The target was a bacterial protein containing a quercetin 2,3-dioxygenase C-terminal cupin domain.

Target sequence: MVPDREGIAPRYEQKTFPDADKRGRLRLVGSSDGRDGSVVIHQDVELFAAILNAGEQVTLPLSTGRKAWLQVVRGTVAMNGQELDVGDGAAIEGEPTLTATAKVDGTEILVFDLP

Starting binder sequence: MKFFKELLDEDSDGYDVIINVKEKDGSTLYVYSFEDPEDLEEFLEEIEEYIDENEDVIIAILFSDGTLIAKQFN

Predicted structure:
């Protein structure tokens, strides 16, 4: 239901990512070059999605000088020890690795890898 | 949408708007690109009508300097 209707002339791309592709892992869903079936984002960014059951963990290595933003779509996650609930977002920088551990089943997150 | 409009950087030479719409068995990711902040503001006003009353929607704006502003709706 995102507008691409009369009165709006956006230049856009879209793609649907099934939940099954995101279970138990970080799935690349957006990138500057569109690799691995991701949507092109015309900025220096990579975007990942994951769906995790309680106790499951994913890691994202962060290159020196980069930062990350984690957004909680559903559920509850611990990001490098910081607990975040649905709707919360948090930044991390100066760390070599983002580690996200789900606290409840069906936790879904988006992770932005930013310059 | 006032949240995003108050934070727009008029010196940016590009904006990407990333919209994640959560659905039953997946999510649809939309990416819109703008060069002109007035076009971006107009777009944000239009999508306000479509910010769902019934779905989780995340809107993130990426600026050319690497800044991210994100907000979750519903």
């Amino acid at each position: 239901m995102v507008p691409d209707r009369e009165g709006i002339a956006p230049r856009y791309e879209q793609k649907t990512f099934p939940d099954a592709d995101k279970r138990g892992r970080l799935r690349l869903v957006g990138s500057s070059d569109g690799r691995d079936g991701s949507v092109v984002i015309h900025q220096d960014v990579e975007l990942f999605a994951a769906i995790l059951n309680a106790g499951e963990q994913v890691t994202l290595p962060l290159s020196t000088g980069r930062k990350a933003w984690l957004q909680v779509v559903r559920g509850t996650v611990a990001m490098n020890g910081q607990e975040l609930d649905v709707g919360d977002g948090a930044a991390i920088e100066g760390e070599p690795t983002l580690t996200a551990t789900a606290k409840v089943d069906g936790t879904e997150i988006l992770v932005f890898d930013l310059p | 949408m006032k949240f995003f409009k108050e934070l727009l950087d008029e010196d940016s030479d590009g904006y990407d708007v990333i919209i994640n719409v959560k659905e039953k068995d997946g999510s649809t990711l939309y990416v819109y690109s703008f060069e002109d902040p007035e076009d971006l503001e107009e777009f944000l006003e239009e999508i306000e009508e479509y910010i769902d009353e019934n779905e989780d929607v995340i809107i993130a704006i990426l600026f050319s300097d690497g800044t991210l502003i994100a907000k979750q709706f519903n």

Every structure and binding effect described here was predicted by computation, and none was measured.

The first mutant carried D16E and Y30E, and its predicted affinity was maintained. The binder's Glu16, like the aspartate before it, lay against target Ile41, His42 and Gln43 and hydrogen-bonded to the His42 backbone, but it lost the bond to Gln43. Binder position 30 kept target Gln14 and lost Val2. The starting design remained the baseline.

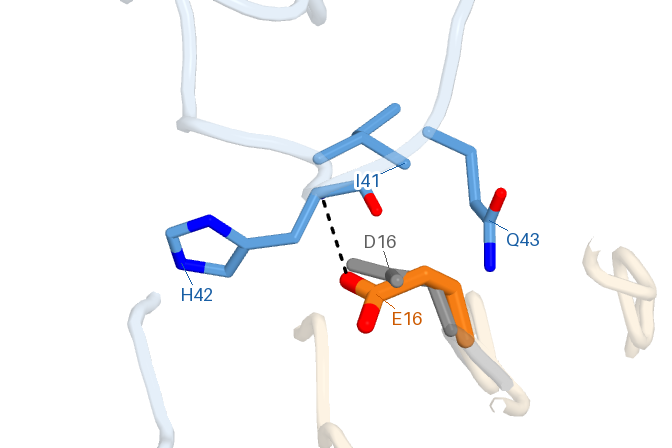
D16E is shown beside target Ile41, His42 and Gln43, with the old side chain in gray, the new one in orange and target residues in blue. The close-ups each come from a single predicted structure, whose polar contacts are dashed; a bond that most other predictions lack is treated as absent in the text.

When K22R, L62V and A70V were made together, predicted binding went up. In the binder's first strand, Arg22 preserved the lysine's salt bridges to target Asp19 and Glu108 and no longer pressed against the like-charged Arg74. The binder's Val62 retained the leucine's contacts with target Gln43 and Val45, while Val70 reached target Gln71, which alanine had only grazed. Valine suits β-strands and may have helped at both positions, although no change was tested alone. This mutant became the baseline.

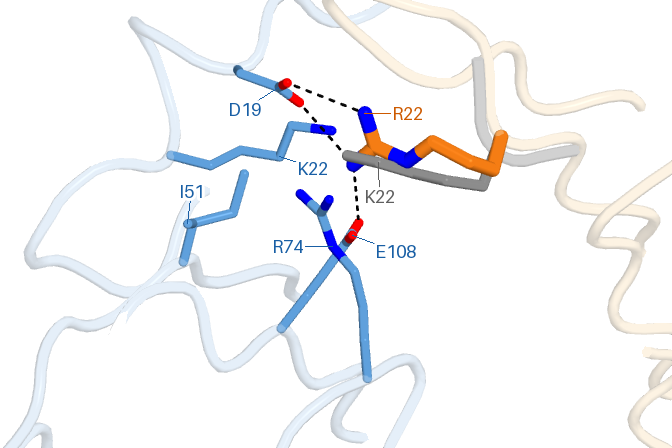
K22R is shown with target Asp19, Lys22, Arg74 and Glu108.

As for Y15E with T28L, the binder was predicted to bind worse. Binder position 15 only brushed target Gln43 in either form. In the binder's second strand, Leu28 rested against target Lys15 and Thr16 but could not supply the threonine's hydrogen bond to Thr16. That loss may have mattered, as may the removal of an aromatic residue from the binder's first strand.

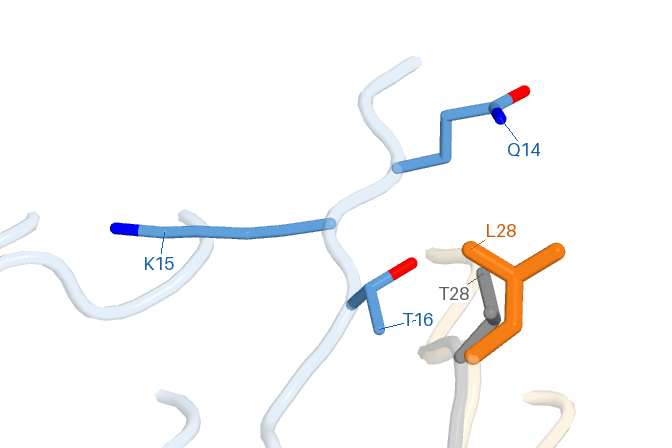
T28L is shown with target Gln14, Lys15 and Thr16.

After D16A and Y32E, predicted affinity held. The binder's Ala16 lost the aspartate's hydrogen bonds and touched only target Gln43. Its Glu32 left target Tyr12, and the backbone pairing of binder Ser33 with target Arg11 disappeared. These contacts seemed dispensable, but the baseline was unchanged.

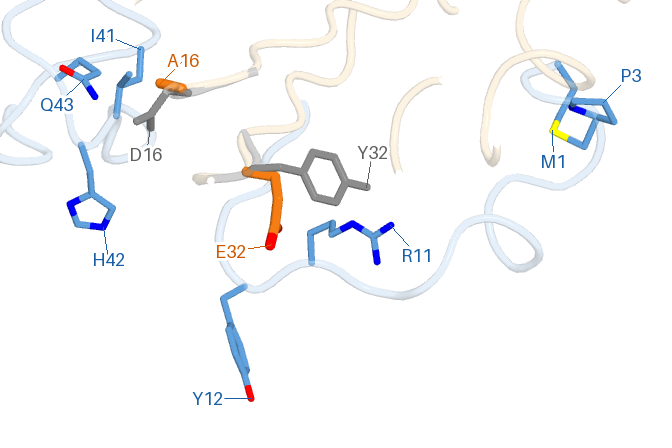
Y32E and D16A are shown with target Arg11, Tyr12, Ile41, His42 and Gln43.

With V31W and Y50F in place, the mutant fell far below the baseline in predicted binding. The binder's Val31 had sat against target Val39 and Ile41. Tryptophan kept the backbone bond to target Glu13 and the Val39 contact, but left Ile41 and spread over Arg11, Tyr12 and His42, suggesting that it was too large for the valine's site. In the binder's second helix, Phe50 lost the tyrosine's marginal contact with target Arg5, and its contribution could not be separated.

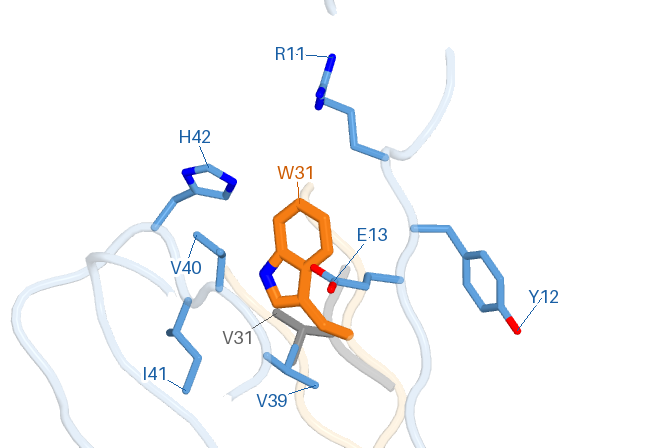
V31W is shown with target Arg11, Tyr12, Glu13, Val39, Ile41 and His42.

The next mutant combined G26Q, L29I and F43Y, and predicted affinity was maintained. The binder's Ile29 kept the backbone bond to target Lys15 and the hydrophobic contacts with Phe17, Val29 and Val39, losing Leu47. Binder Gln26 reached target Thr16, and binder Tyr43 shifted from target Ile8 to Val2. Another aliphatic residue thus appeared tolerable at position 29, though the baseline stood.

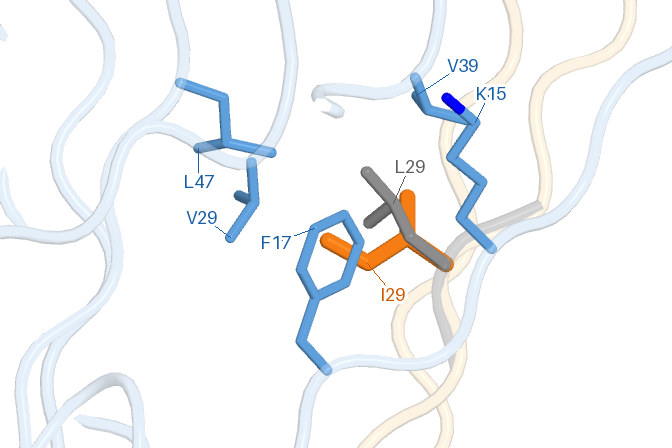
L29I is shown with target Lys15, Phe17, Val29, Val39 and Leu47.

When D25E, Y32P and E46D were introduced, predicted binding went down. The binder's Glu25 retained the backbone bond to target Asp19, Pro32 still touched target Tyr12, and Asp46 lost only a faint contact with target Ile8. Nearby, however, binder Leu29 parted from target Phe17 and binder Val31 from target Ile41. Proline fits poorly within a β-strand and may have distorted this one.

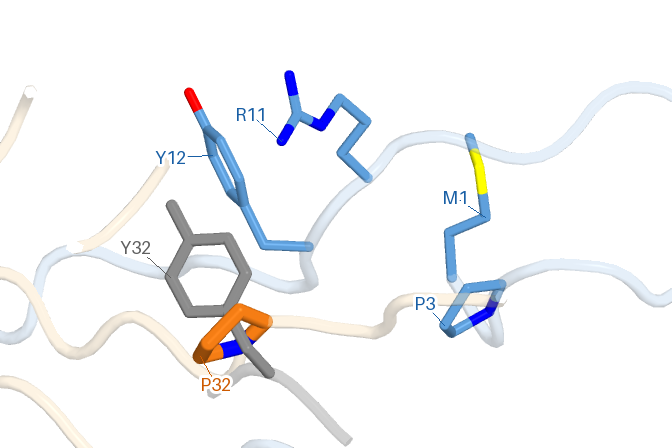
Y32P is shown with target Met1, Pro3, Arg11 and Tyr12.

As for Y30I with Y50W, the binder was predicted to bind better. The binder's Ile30 kept target Gln14 and exchanged Met1 for Tyr12, while binder Thr28 also gained Gln14. A β-branched hydrophobic residue may have steadied the strand against its partner. Binder Trp50, replacing a tyrosine that skimmed target Arg5, made no persistent target contact, so any contribution was probably indirect. Both changes entered the baseline.

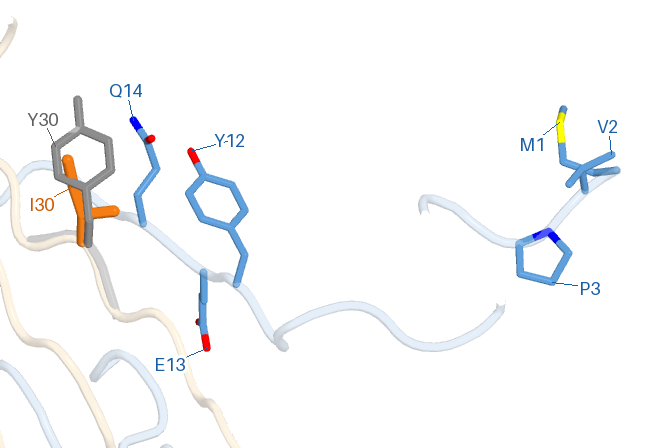
Y30I is shown with target Met1, Tyr12, Glu13 and Gln14.

As a result of S64I and L68I, predicted affinity decreased. In the binder's fourth strand, Leu68 had contacted target Trp69, Phe112 and Leu114. Isoleucine lost Trp69, although binder Val70 picked it up. The binder's Ile64, like serine, scarcely reached target Gln43. Either a poorer fit at position 68 or a hydrophobic residue in the loop could have been responsible.

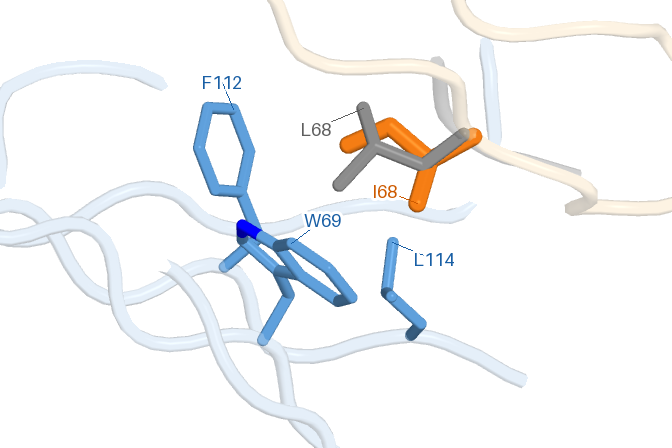
L68I is shown with target Trp69, Phe112 and Leu114.

With L29P, I58F and L68I in place, predicted binding was far poorer than the baseline's, and the binder could not be placed reliably on the target. Proline lacks an amide hydrogen and would be expected to disrupt the pairing of binder position 29 with target Lys15. Phenylalanine may also have crowded the site that binder Ile58 occupied against target Val73 and Leu110, and L68I had already accompanied one decline.

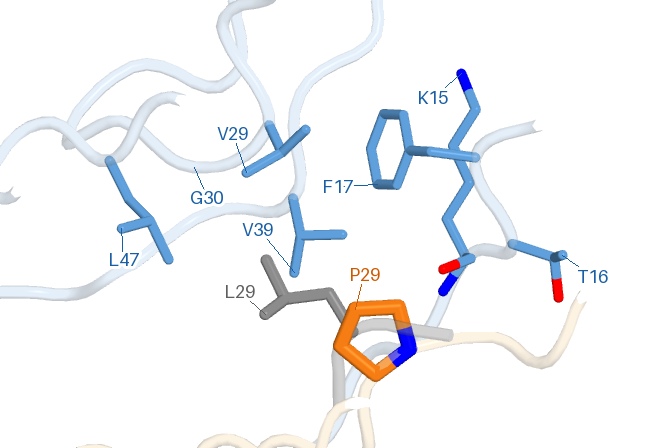
L29P is shown with target Lys15, Phe17, Val29, Val39 and Leu47, with the mutant laid onto the baseline pose.

A further mutant carried S27V and W50F, and predicted affinity worsened sharply. The binder adopted a different pose, in which Val27 lay against target Gln43 and Val45, whereas Ser27 had paired with the backbone of target Phe17. Binder position 50 had no lasting target contact with either ring. The original arrangement may have needed a small or polar residue at position 27.

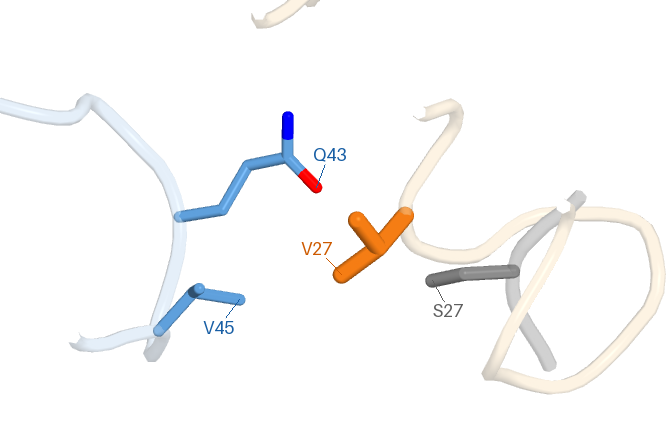
S27V is shown with target Gln43 and Val45, with the old binder laid onto the new pose.

When N20Y, D25G and Q72Y were combined, predicted binding stayed about level. The binder's Tyr20 kept target Leu110, added Ala49 and Val73, and hydrogen-bonded to target Lys22 and Glu108. Binder Gly25 preserved the backbone bond to target Asp19 while removing a like charge. Binder Tyr72 traded hydrogen bonds to target Gln71, Val72 and Val73 for contact with Val86 and Gly87. Gains and losses may have offset one another, and the baseline was retained.

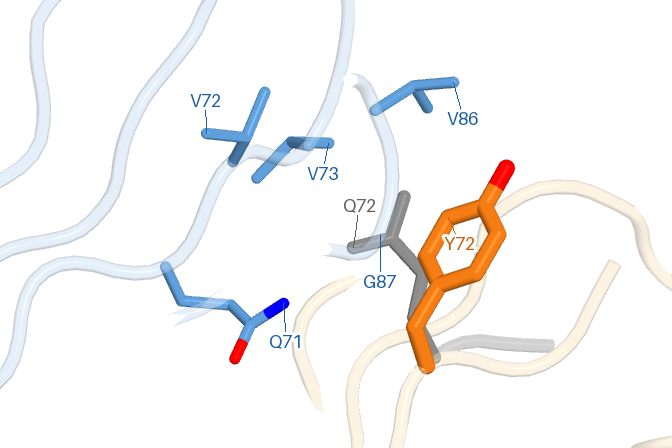
Q72Y is shown with target Gln71, Val72, Val73, Val86 and Gly87.

As for G14N, E35M and A60E, the binder was predicted to bind much worse. The binder's Asn14 gained a hydrogen bond to target Gln43, and position 35 remained clear of the target. In the binder's third strand, Glu60 placed a charge where alanine had met target Phe112, and binder Asn20 and Ile58 both lost target Leu110. Burying a carboxylate in this hydrophobic patch was a plausible cause.

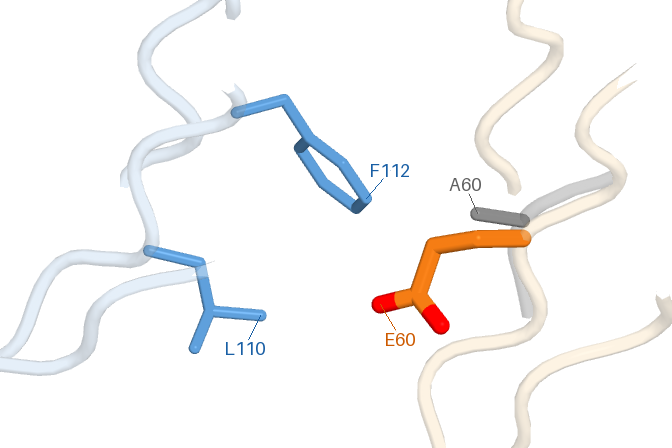
A60E is shown with target Leu110 and Phe112.

As a result of S27V and Q72Y, predicted affinity decreased steeply, and no dependable pose emerged. The backbone pairing of binder Ser27 and the hydrogen bonds of binder Gln72 therefore had no counterparts to examine. Since Q72Y had been tolerated earlier and S27V had accompanied another large decline, the valine was the likelier cause.

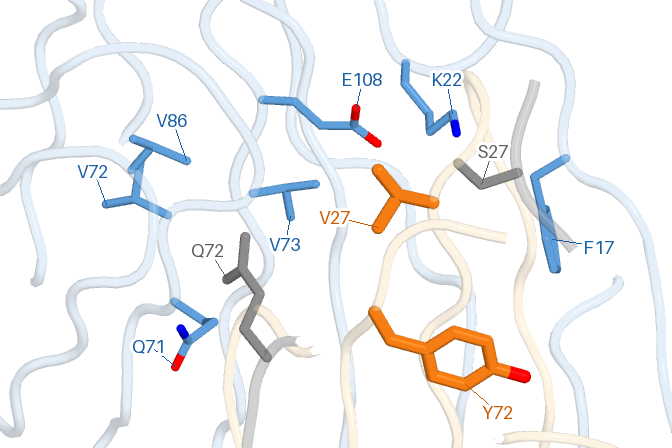
S27V and Q72Y are shown with target Phe17, Lys22, Gln71 and Val86, with the mutant laid onto the baseline pose.

With E35D and Q72Y in place, the mutant roughly matched the baseline in predicted binding and did not replace it. Binder position 35 stayed off the target, and Tyr72 again exchanged the glutamine's hydrogen bonds for contact with target Val86 and Gly87. This strengthened the case against S27V.

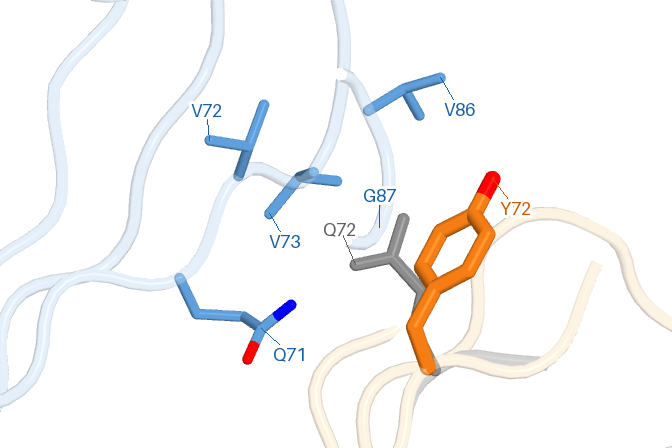
Q72Y is shown with target Gln71, Val72, Val73, Val86 and Gly87.

Another mutant carried T28V, Y32D and A60E, and predicted affinity worsened greatly. The binder's Val28 kept target Gln14 but lost the hydrogen bond to Thr16. Binder Asp32 stayed against target Tyr12 and gained a salt bridge to Arg5, while binder Ser33 lost its pairing with target Arg11. Binder Glu60 again met target Phe112, and Ile58 again lost target Leu110. This repetition implicated A60E without isolating it.

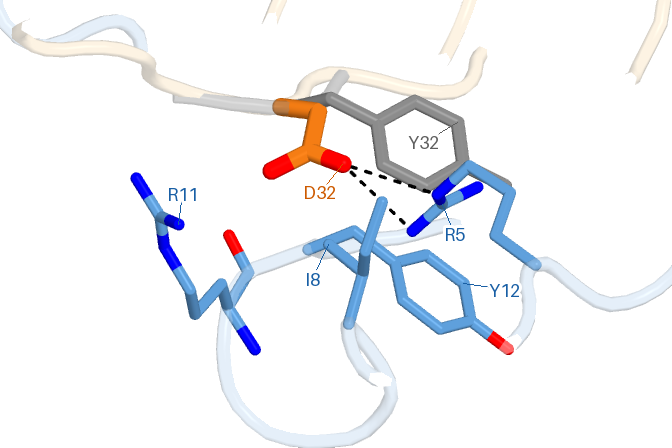
Y32D is shown with target Arg5, Ile8, Arg11 and Tyr12.

The best design was the eighth mutant, which carried K22R, L62V, A70V, Y30I and Y50W. It was predicted to bind better than the starting design, with a confidently modelled interface.

Final binder sequence: MKFFKELLDEDSDGYDVIINVREKDGSTLIVYSFEDPEDLEEFLEEIEEWIDENEDVIIAIVFSDGTLIVKQFN

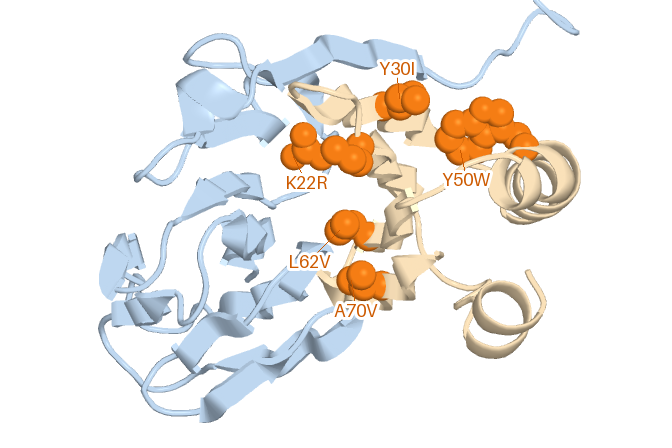
The final complex is shown with the target in pale blue, the binder in pale orange and the side chains that differ from the start as orange spheres.

Overall, the predictions favored a binder whose second strand paired, through positions 27, 29, 31 and 33, with the backbone of target Phe17, Lys15, Glu13 and Arg11. The favored side chains there were serine at 27, threonine at 28, leucine or isoleucine at 29, isoleucine at 30 and a compact valine at 31. A second surface called for nonpolar residues of modest size: binder Ile58, Ala60, Val62, Leu68 and Val70, facing target Val45, Trp69, Gln71, Val73, Leu110, Phe112 and Leu114. Binder Arg22 complemented target Asp19 and Glu108, while positions 16 and 72 tolerated different chemistry. Trp50 accompanied an improvement and Phe50 accompanied large declines, which the contacts did not explain. Although every mutant combined changes, the predictions argued most clearly against valine at 27 and glutamate at 60, and also against tryptophan at 31 and proline in the pairing strand.